# Designing an antibody Fv against Gar1

The target was Gar1 from a Thermoprotei archaeon, a protein of the H/ACA RNA-protein complex that converts uridine to pseudouridine in RNA. The site was a patch of strands and neighbouring loops that mixed aromatic and charged side chains.

Target sequence: MVFCRSFLSGVDLIRLGYFIHWTPSKKILVKMTMKKLPRLGVRVINSSGRVVGKVVDVIGPVKSPYAVVKPVRRNIDLKTYEELYIKPYFRRERK

Starting Fv: VH: EVQLQQSGGELAKPGASVKMSCKSSGYTRSRYVIHWAKQAAGAGLEWIGYIILDVGDAAYNAAFKGKATLAADKSSSTAYMAAAALTSEDSAVYYCARFDHYGLDYWGQGTTLTVSS VL: DVLMTQAPLTLPVSLGDQASISCRSSQAVGNGNGNIKLEWYLQKPGQSPALLIYKASNRFSGVPDRFSGSGSGTDFTLKISRVEAEDLGVYYCFQTFGQSHTFGGGTKLEIK

Modelled complex:
Amino acid sequence: MVFCRSFLSGVDLIRLGYFIHWTPSKKILVKMTMKKLPRLGVRVINSSGRVVGKVVDVIGPVKSPYAVVKPVRRNIDLKTYEELYIKPYFRRERK
Amino acid sequence: EVQLQQSGGELAKPGASVKMSCKSSGYTRSRYVIHWAKQAAGAGLEWIGYIILDVGDAAYNAAFKGKATLAADKSSSTAYMAAAALTSEDSAVYYCARFDHYGLDYWGQGTTLTVSS
Amino acid sequence: DVLMTQAPLTLPVSLGDQASISCRSSQAVGNGNGNIKLEWYLQKPGQSPALLIYKASNRFSGVPDRFSGSGSGTDFTLKISRVEAEDLGVYYCFQTFGQSHTFGGGTKLEIK
Repeated sequence: MVFCRSFLSGVDLIRLGYFIHWTPSKKILVKMTMKKLPRLGVRVINSSGRVVGKVVDVIGPVKSPYAVVKPVRRNIDLKTYEELYIKPYFRRERK
Repeated sequence: EVQLQQSGGELAKPGASVKMSCKSSGYTRSRYVIHWAKQAAGAGLEWIGYIILDVGDAAYNAAFKGKATLAADKSSSTAYMAAAALTSEDSAVYYCARFDHYGLDYWGQGTTLTVSS
Repeated sequence: DVLMTQAPLTLPVSLGDQASISCRSSQAVGNGNGNIKLEWYLQKPGQSPALLIYKASNRFSGVPDRFSGSGSGTDFTLKISRVEAEDLGVYYCFQTFGQSHTFGGGTKLEIK
């Protein structure tokens, strides 16, 4: 099966938000900027295209939510306030 | 060159409110973060909080919740700090500073607030 | 809250001396060596603070190599190998690892 996108530009990344700081449980805390809630388990990507973790929770006020990201490694280096992204989760429809 | 220009010194009476500003020049990106700190005469630095200009959201030191309010106008690249119910304990120099991923790399010149006794 | 304790409070030196300033946190301010959110600032007399060191050991742009930072976990040190007159002022450590952000109490470097 060939993963051929139905449009030539491919799937764009969605900005999840800004890395703020580490949680007490040693997870990545992200101030969200996207309107919709991310699916739990979605991979989180830095601006260089590297996977840094996966979303495990969304917390905080409804108007100002935060994403909690489990890092791929405990010692992953993140620049404070760097932008983090997710890919839209979709399946190609083939009948 | 990035510069942070803070508003002029303030003299206030007990119980009043004040609003001071921090204007960025030489930087047009909407995603930078401004921190605020207090330094009373003869004292050290005390972190107040930050505001993320892109989204307008702020976070605060618990000691300053209810005392300080942070706001931003990203169209003018200006951050604001308001303080209410002033007492002589609020007399201090207040600094704004930009956090550029690794640290507070540019600081304003400070705004002196004097609350009369 | 994470408490940041600096020592000494005042450090009198002669020009050309080595100086060493301690900063201790009540909790770890990193997740191992690559995640240390600890900075050092110098406030010279009559001036705003200026960034010297980030991530505990990295010199900020333009900072002389006589400044060096070290440490991890809860214990951090700033060293000046040969103190010059321009190094006088108050040094602060600052942590941003968690929700609480905390300056140390400061260390005043002054001439004997």

Nothing was measured in a lab: all structures and outcomes came from computational prediction. Binder residues are marked HC (heavy chain) or LC (light chain), and unmarked residues are the target's. Numbering is sequential along each chain and follows no antibody scheme. Each trial made one or more swaps in the reference, the best design up to that point.

At the start, the HC lay across Y18, K31 and the stretch from K79 to E83, while the LC met H21, W22 and the loop around D77.

## The LC loops around W22

In trial 1, variant LC F97L behaved in the prediction as a severely compromised binder. The CDR-L3 phenylalanine had packed against W22 and shared a backbone hydrogen bond with it. With leucine, no reliable binding arrangement emerged. Leucine is hydrophobic but smaller and lacks a flat ring, which suggested that W22 needed an aromatic partner here.

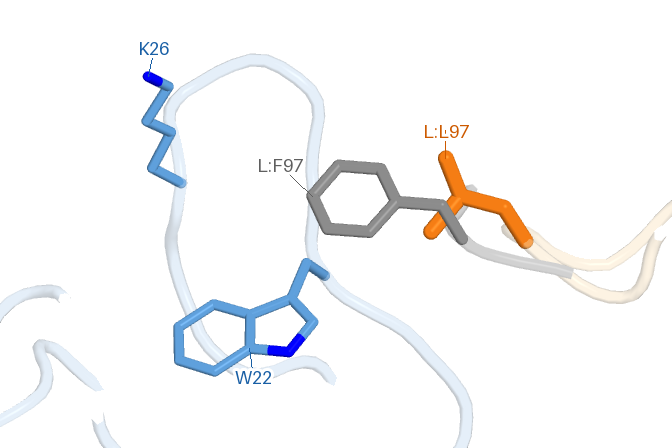
LC F97L is shown near W22 and K26, with the old side chain gray, the new one orange and target residues blue. In every panel, a dashed line is a polar contact in that particular model; the description keeps to bonds found in a majority of the models.

Trial 2 combined HC Y50K with LC N31D, T96E and G98A, which, per the model, probably impaired recognition of the target greatly. LC N31 in CDR-L1 had rested on W22 and K26, while the other positions only grazed I20, H21, W22 or Y81. The variant could not be placed with confidence. New charges beside aromatic surfaces may have been costly to shield from water, but no swap could be blamed individually.

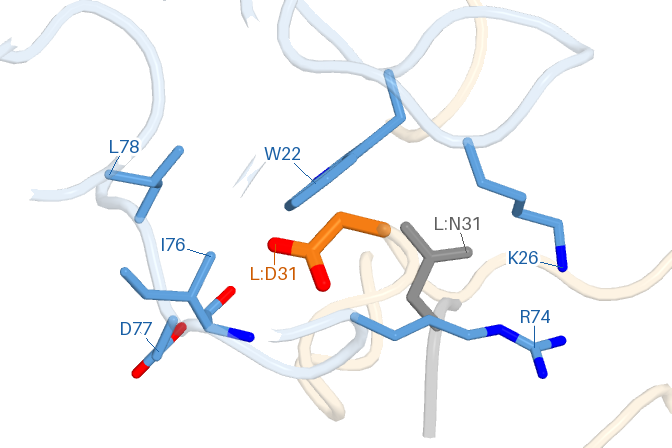
LC N31D is overlaid on the reference pose near W22, K26 and R74.

Trial 3 made HC Y50N with LC N31Y, F97Y and Q99L, and the variant's affinity was estimated to be far lower than that of the reference. LC N31 and F97 had both lain against W22, and LC Q99 had packed on H21 and hydrogen-bonded to it through the backbone. HC Y50 also lost its ring near Y81. With no dependable model of the complex, the cause stayed open.

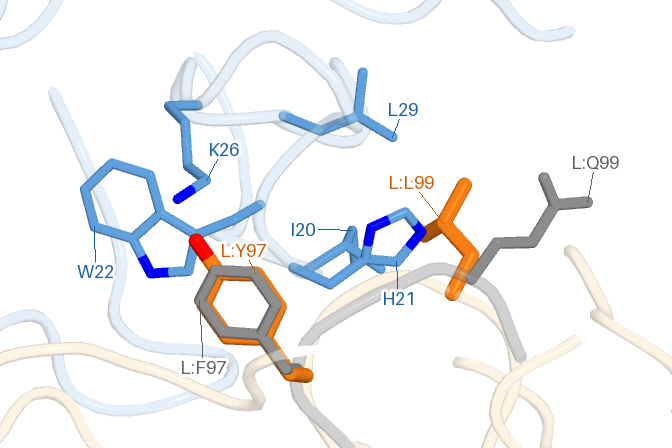
LC F97Y and Q99L are overlaid on the reference pose near H21, W22 and K26.

## The surfaces around Y18 and K79

In trial 4, the predicted effect of HC D54S, V55N and F99W with LC H101R on binding was strongly negative. In CDR-H2, HC D54 had formed a salt bridge with R15 and a hydrogen bond with Y18, and HC V55 had touched T33. In CDR-H3, HC F99 had covered T80 and Y81, with LC H101 just reaching Y81. No credible complex was found. Serine could not supply the charge pair, and larger side chains may have crowded Y81.

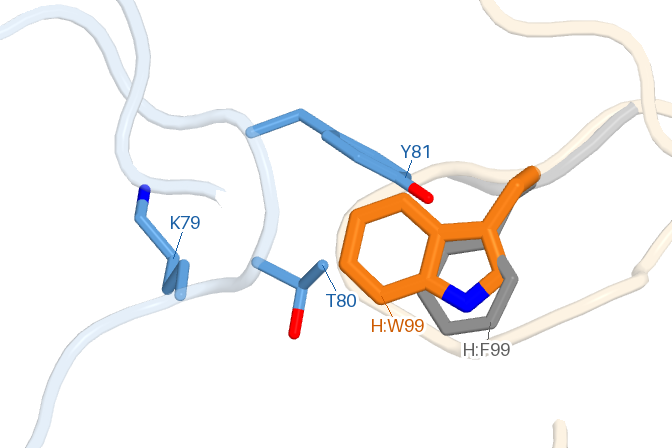
HC F99W is overlaid on the reference pose near K79, T80 and Y81.

Trial 5 introduced HC Y32I and H101R with LC T96S and Q99P, and this Fv was predicted to bind more loosely. HC H101 in CDR-H3 had packed on K79 and E82 and hydrogen-bonded to the T80 backbone. Arginine kept only the K79 contact, bringing like charges together. LC P99 still touched H21 but lost the backbone hydrogen bond, and neither HC I32 nor LC S96 held a steady contact. Farther away, HC D54 lost its polar bonds to R15 and Y18, so the damage was spread across the interface.

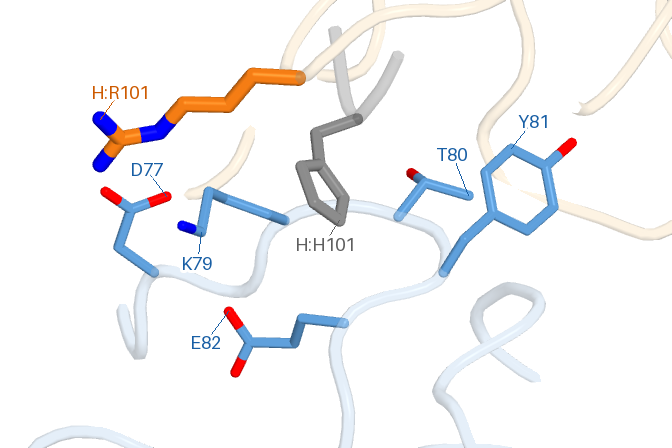
HC H101R is shown near K79, T80 and E82.

For HC V55T with LC K55Q, Q99E and H101W, in trial 6, computed binding was much lower. The replaced residues had packed on T33, paired with D77, bonded to H21 and brushed Y81, respectively. The prediction settled on no trustworthy arrangement. Neutral glutamine could not replace the salt bridge from LC K55 in CDR-L2 to D77, which was one possible contributor.

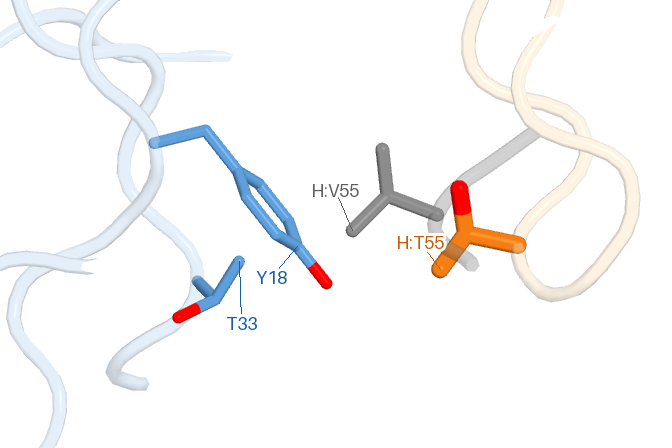
HC V55T is overlaid on the reference pose near Y18 and T33.

In trial 7, the variant with HC R31N and H101R plus LC F97Y and H101N was modelled as a compromised binder. In CDR-H1, HC N31 still touched Y18 but gave up the arginine's salt bridge with E83. HC R101 again contacted only K79, and LC Q99 lost its hydrogen bond to H21. LC Y97 preserved the phenylalanine's contacts with W22, and LC N101 stayed marginal at Y81. The missing polar bonds offered a plausible explanation.

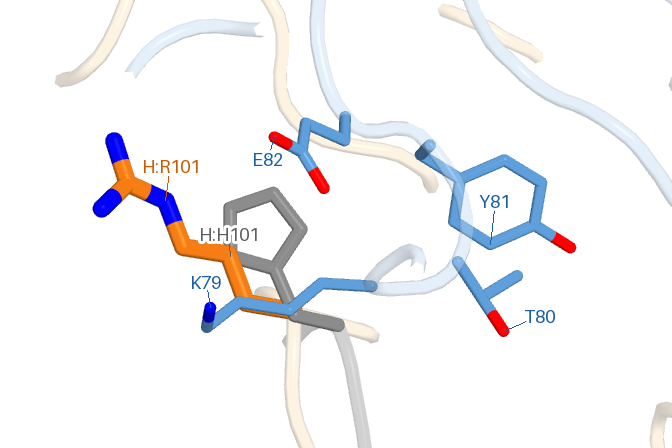
HC H101R is shown with K79, T80, Y81 and E82.

## CDR-L1, CDR-L3 and CDR-H2

Trial 8 made LC N35Q, which, according to the model, probably impaired recognition. The CDR-L1 asparagine had packed on W22 and hydrogen-bonded to the I76 backbone. Glutamine, longer by a methylene, kept both interactions and added hydrogen bonds to D77 and the L78 backbone, although HC H101 lost touch with E82. The local contacts did not explain the decline: a richer network did not guarantee a better prediction.

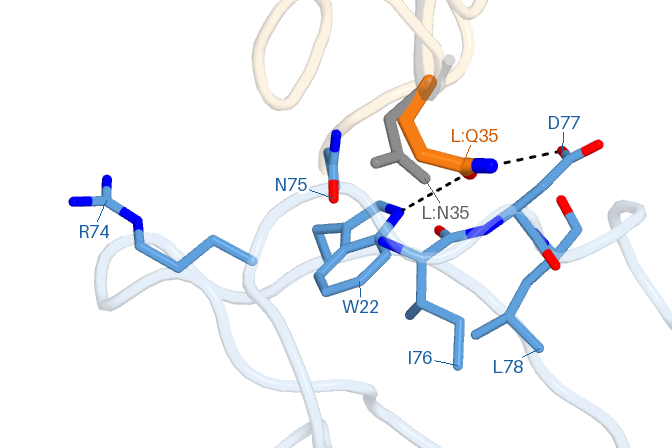
LC N35Q is shown near W22, I76, D77 and L78.

Trial 9 joined HC Y50H, D54E and V55P with LC N31Y, and affinity was estimated to fall far below that of the reference. The HC swaps all lay in CDR-H2, which had met R15, Y18 and T33, while LC N31 had met W22 and K26. No convincing complex resulted. Glutamate kept the charge but changed its reach, and proline restricted the backbone, so the loop may have stopped fitting.

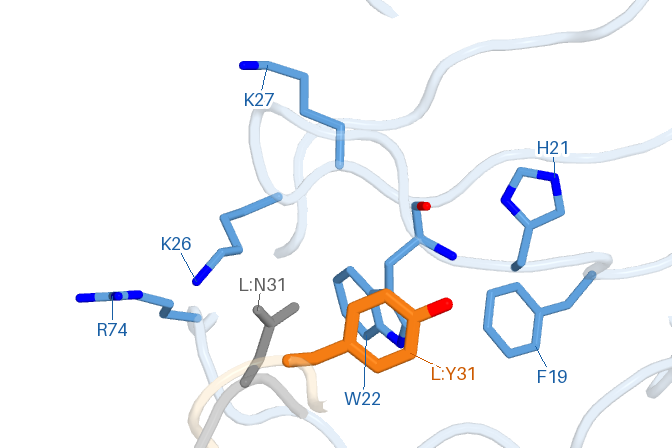
LC N31Y is overlaid on the reference pose near W22, K26 and R74.

In trial 10, the computed effect of LC G98Y on binding was negative. This CDR-L3 glycine had skimmed H21 and W22, and tyrosine only skimmed H21. The large ring thus gained no real packing. Glycine may have permitted a backbone shape that tyrosine disfavored, though the contacts could not show this.

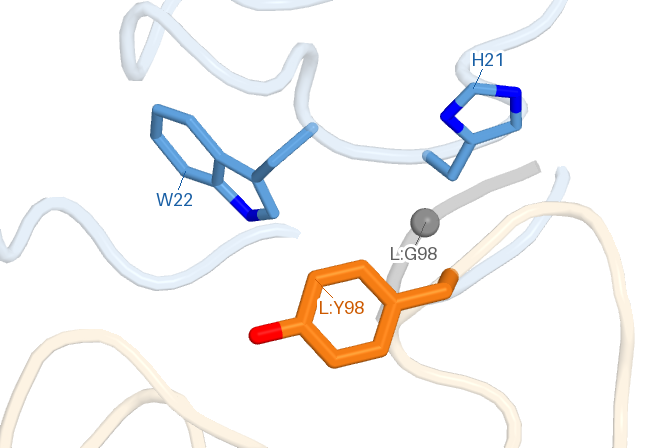
LC G98Y is shown near H21 and W22.

Trial 11 brought together HC H35E and D57F with LC N31F and F97Y, and this Fv was predicted to bind more tightly. HC E35 in CDR-H1 kept the histidine's hydrogen bond to Y81, and HC Y50 now packed on that ring. HC F57 in CDR-H2 gave up a salt bridge with K31 and a hydrogen bond to S64, and lay against K31 and Y66. LC F31 retained the contacts with W22 and K26, while LC Y97 stayed on W22, although CDR-L3 lost its backbone bonds to H21 and W22. Broader aromatic packing may have outweighed the losses, but the trial isolated no swap. All four were carried into the new reference.

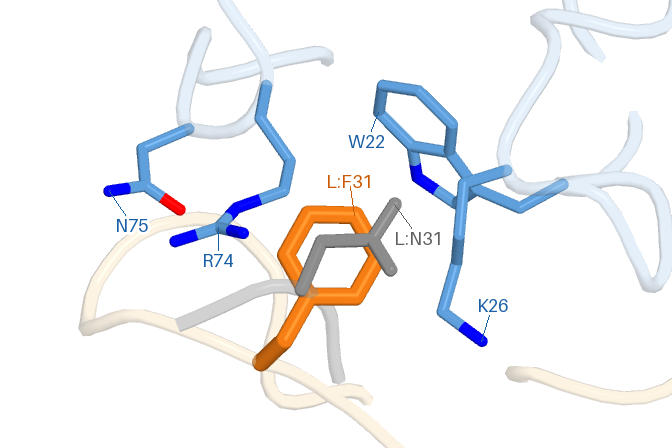
LC N31F is shown near W22, K26, R74 and N75.

For LC G34S, in trial 12, modelled binding was higher. The CDR-L1 glycine had made only glancing contact with D77 and L78. Serine hydrogen-bonded to the N75 backbone and packed on D77. A small polar side chain apparently suited this loop, reaching its exposed backbone without needing much room. This swap joined the reference.

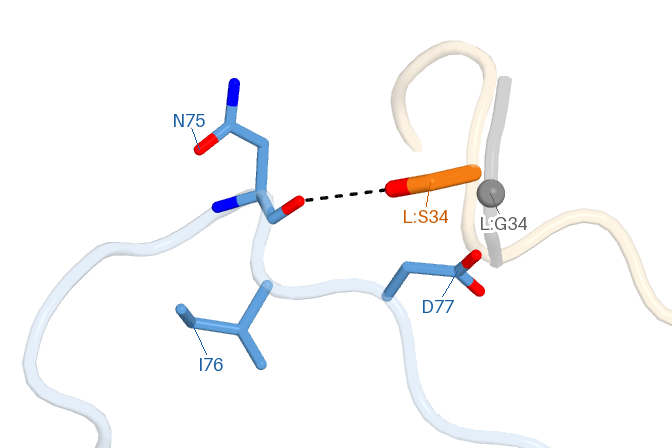
LC G34S is shown near N75, I76 and D77.

## The HC against K31, Y66 and K79

In trial 13, variant HC F57D behaved computationally as a badly compromised binder. Restoring aspartate recovered the salt bridge with K31 and the hydrogen bond to S64, but removed the packing on Y66. This swap isolated the position and showed that phenylalanine was strongly preferred in this background. A likely reason was that a ring could cover both Y66 and the hydrocarbon stem of K31, whereas a surface salt bridge competes with water.

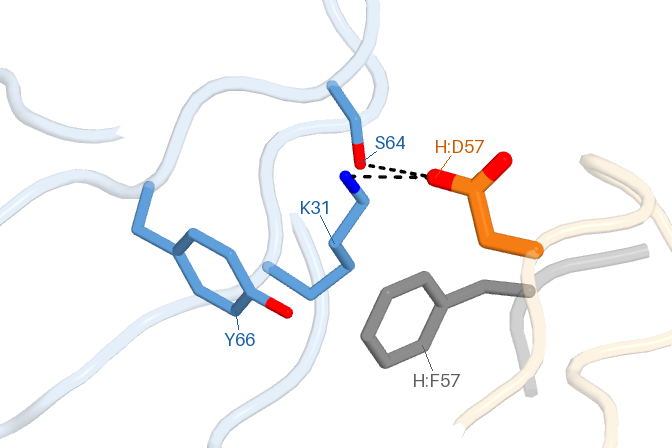
HC F57D is shown near K31, S64 and Y66.

Trial 14 made HC R31S, D54E, F57P and F99R, which the model suggested would greatly impair recognition. These positions had supplied salt bridges to E83 and R15 and rings against Y66 and Y81. The variant had no reliable placement. Losing the ring at HC 57 echoed trial 13, but the other swaps could also have contributed.

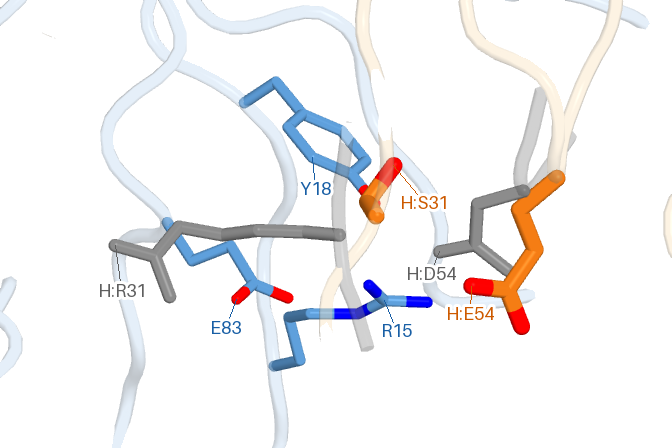
HC R31S and D54E are overlaid on the reference pose near R15, Y18 and E83.

Trial 15 combined HC F57Y and F99Y with LC S34I and K37T, and affinity was estimated to be lower than that of the reference. Both tyrosines preserved the phenylalanines' packing, and HC Y57 added a hydrogen bond to Y66. LC I34 packed along N75 to D77 but lost the bond to the N75 backbone. LC T37 lost the lysine's bond to the L78 backbone, and LC N35 lost one to W22. The weakened polar network of CDR-L1 seemed the likelier cause, although no swap was isolated.

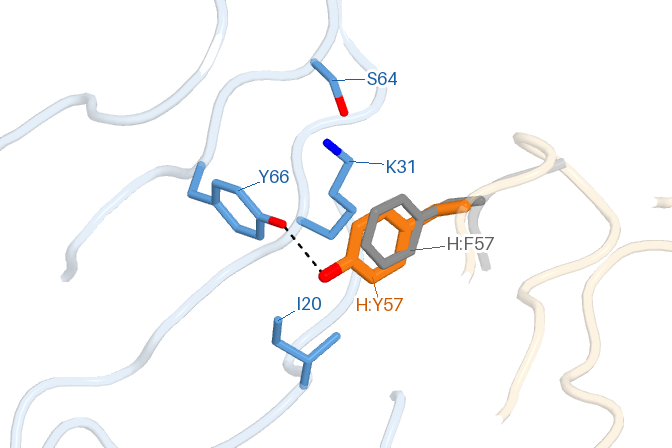
HC F57Y is shown near K31, S64 and Y66.

In trial 16, the predicted effect of HC H101R on binding was neutral, and the reference stayed unchanged. By now the histidine packed only on K79, and arginine did the same. This cautioned against blaming the swap alone in trials 5 and 7, although the histidine had done more in that earlier background.

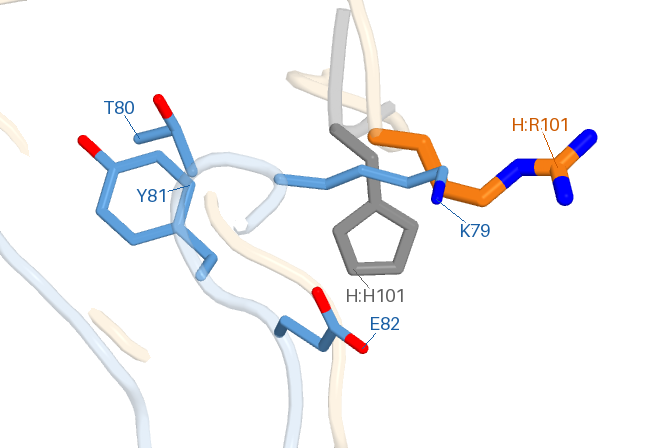
HC H101R is shown beside K79, with T80, Y81 and E82.

## What the Gar1 site asked of a binder

The best design came from trial 12 and carried HC H35E and D57F with LC N31F, G34S and F97Y. It was predicted to bind far better than the start, with a confidently modelled interface.

Final Fv: VH: EVQLQQSGGELAKPGASVKMSCKSSGYTRSRYVIEWAKQAAGAGLEWIGYIILDVGFAAYNAAFKGKATLAADKSSSTAYMAAAALTSEDSAVYYCARFDHYGLDYWGQGTTLTVSS VL: DVLMTQAPLTLPVSLGDQASISCRSSQAVGFGNSNIKLEWYLQKPGQSPALLIYKASNRFSGVPDRFSGSGSGTDFTLKISRVEAEDLGVYYCFQTYGQSHTFGGGTKLEIK

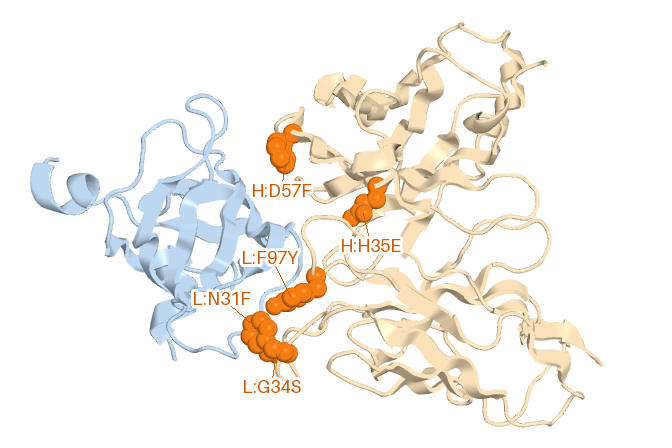
The whole final complex is shown with the target pale blue, the binder pale orange and the changed side chains as orange spheres.

The predictions favored aromatic cover for the target's aromatic surfaces. The clearest cases were phenylalanine at HC 57 against K31 and Y66, and a ring at LC 97 against W22. LC F31 also met W22, and HC Y50 and F99 packed on Y81 while HC E35 hydrogen-bonded to it, though these were never tested singly.

Along the loop from N75 to L78, the predictions favored polar side chains of the appropriate length: serine at LC 34 and asparagine at LC 35. The best design also kept LC K37 on the L78 backbone and salt bridges from LC K55 to D77, HC D54 to R15 and HC R31 to E83. Every variant that changed these residues fared worse, always alongside other swaps. HC 101 accepted histidine or arginine in the final background.

The predictions disfavored leucine at LC 97, tyrosine at LC 98, glutamine at LC 35 and aspartate at HC 57, even where the swap added hydrogen bonds or a salt bridge.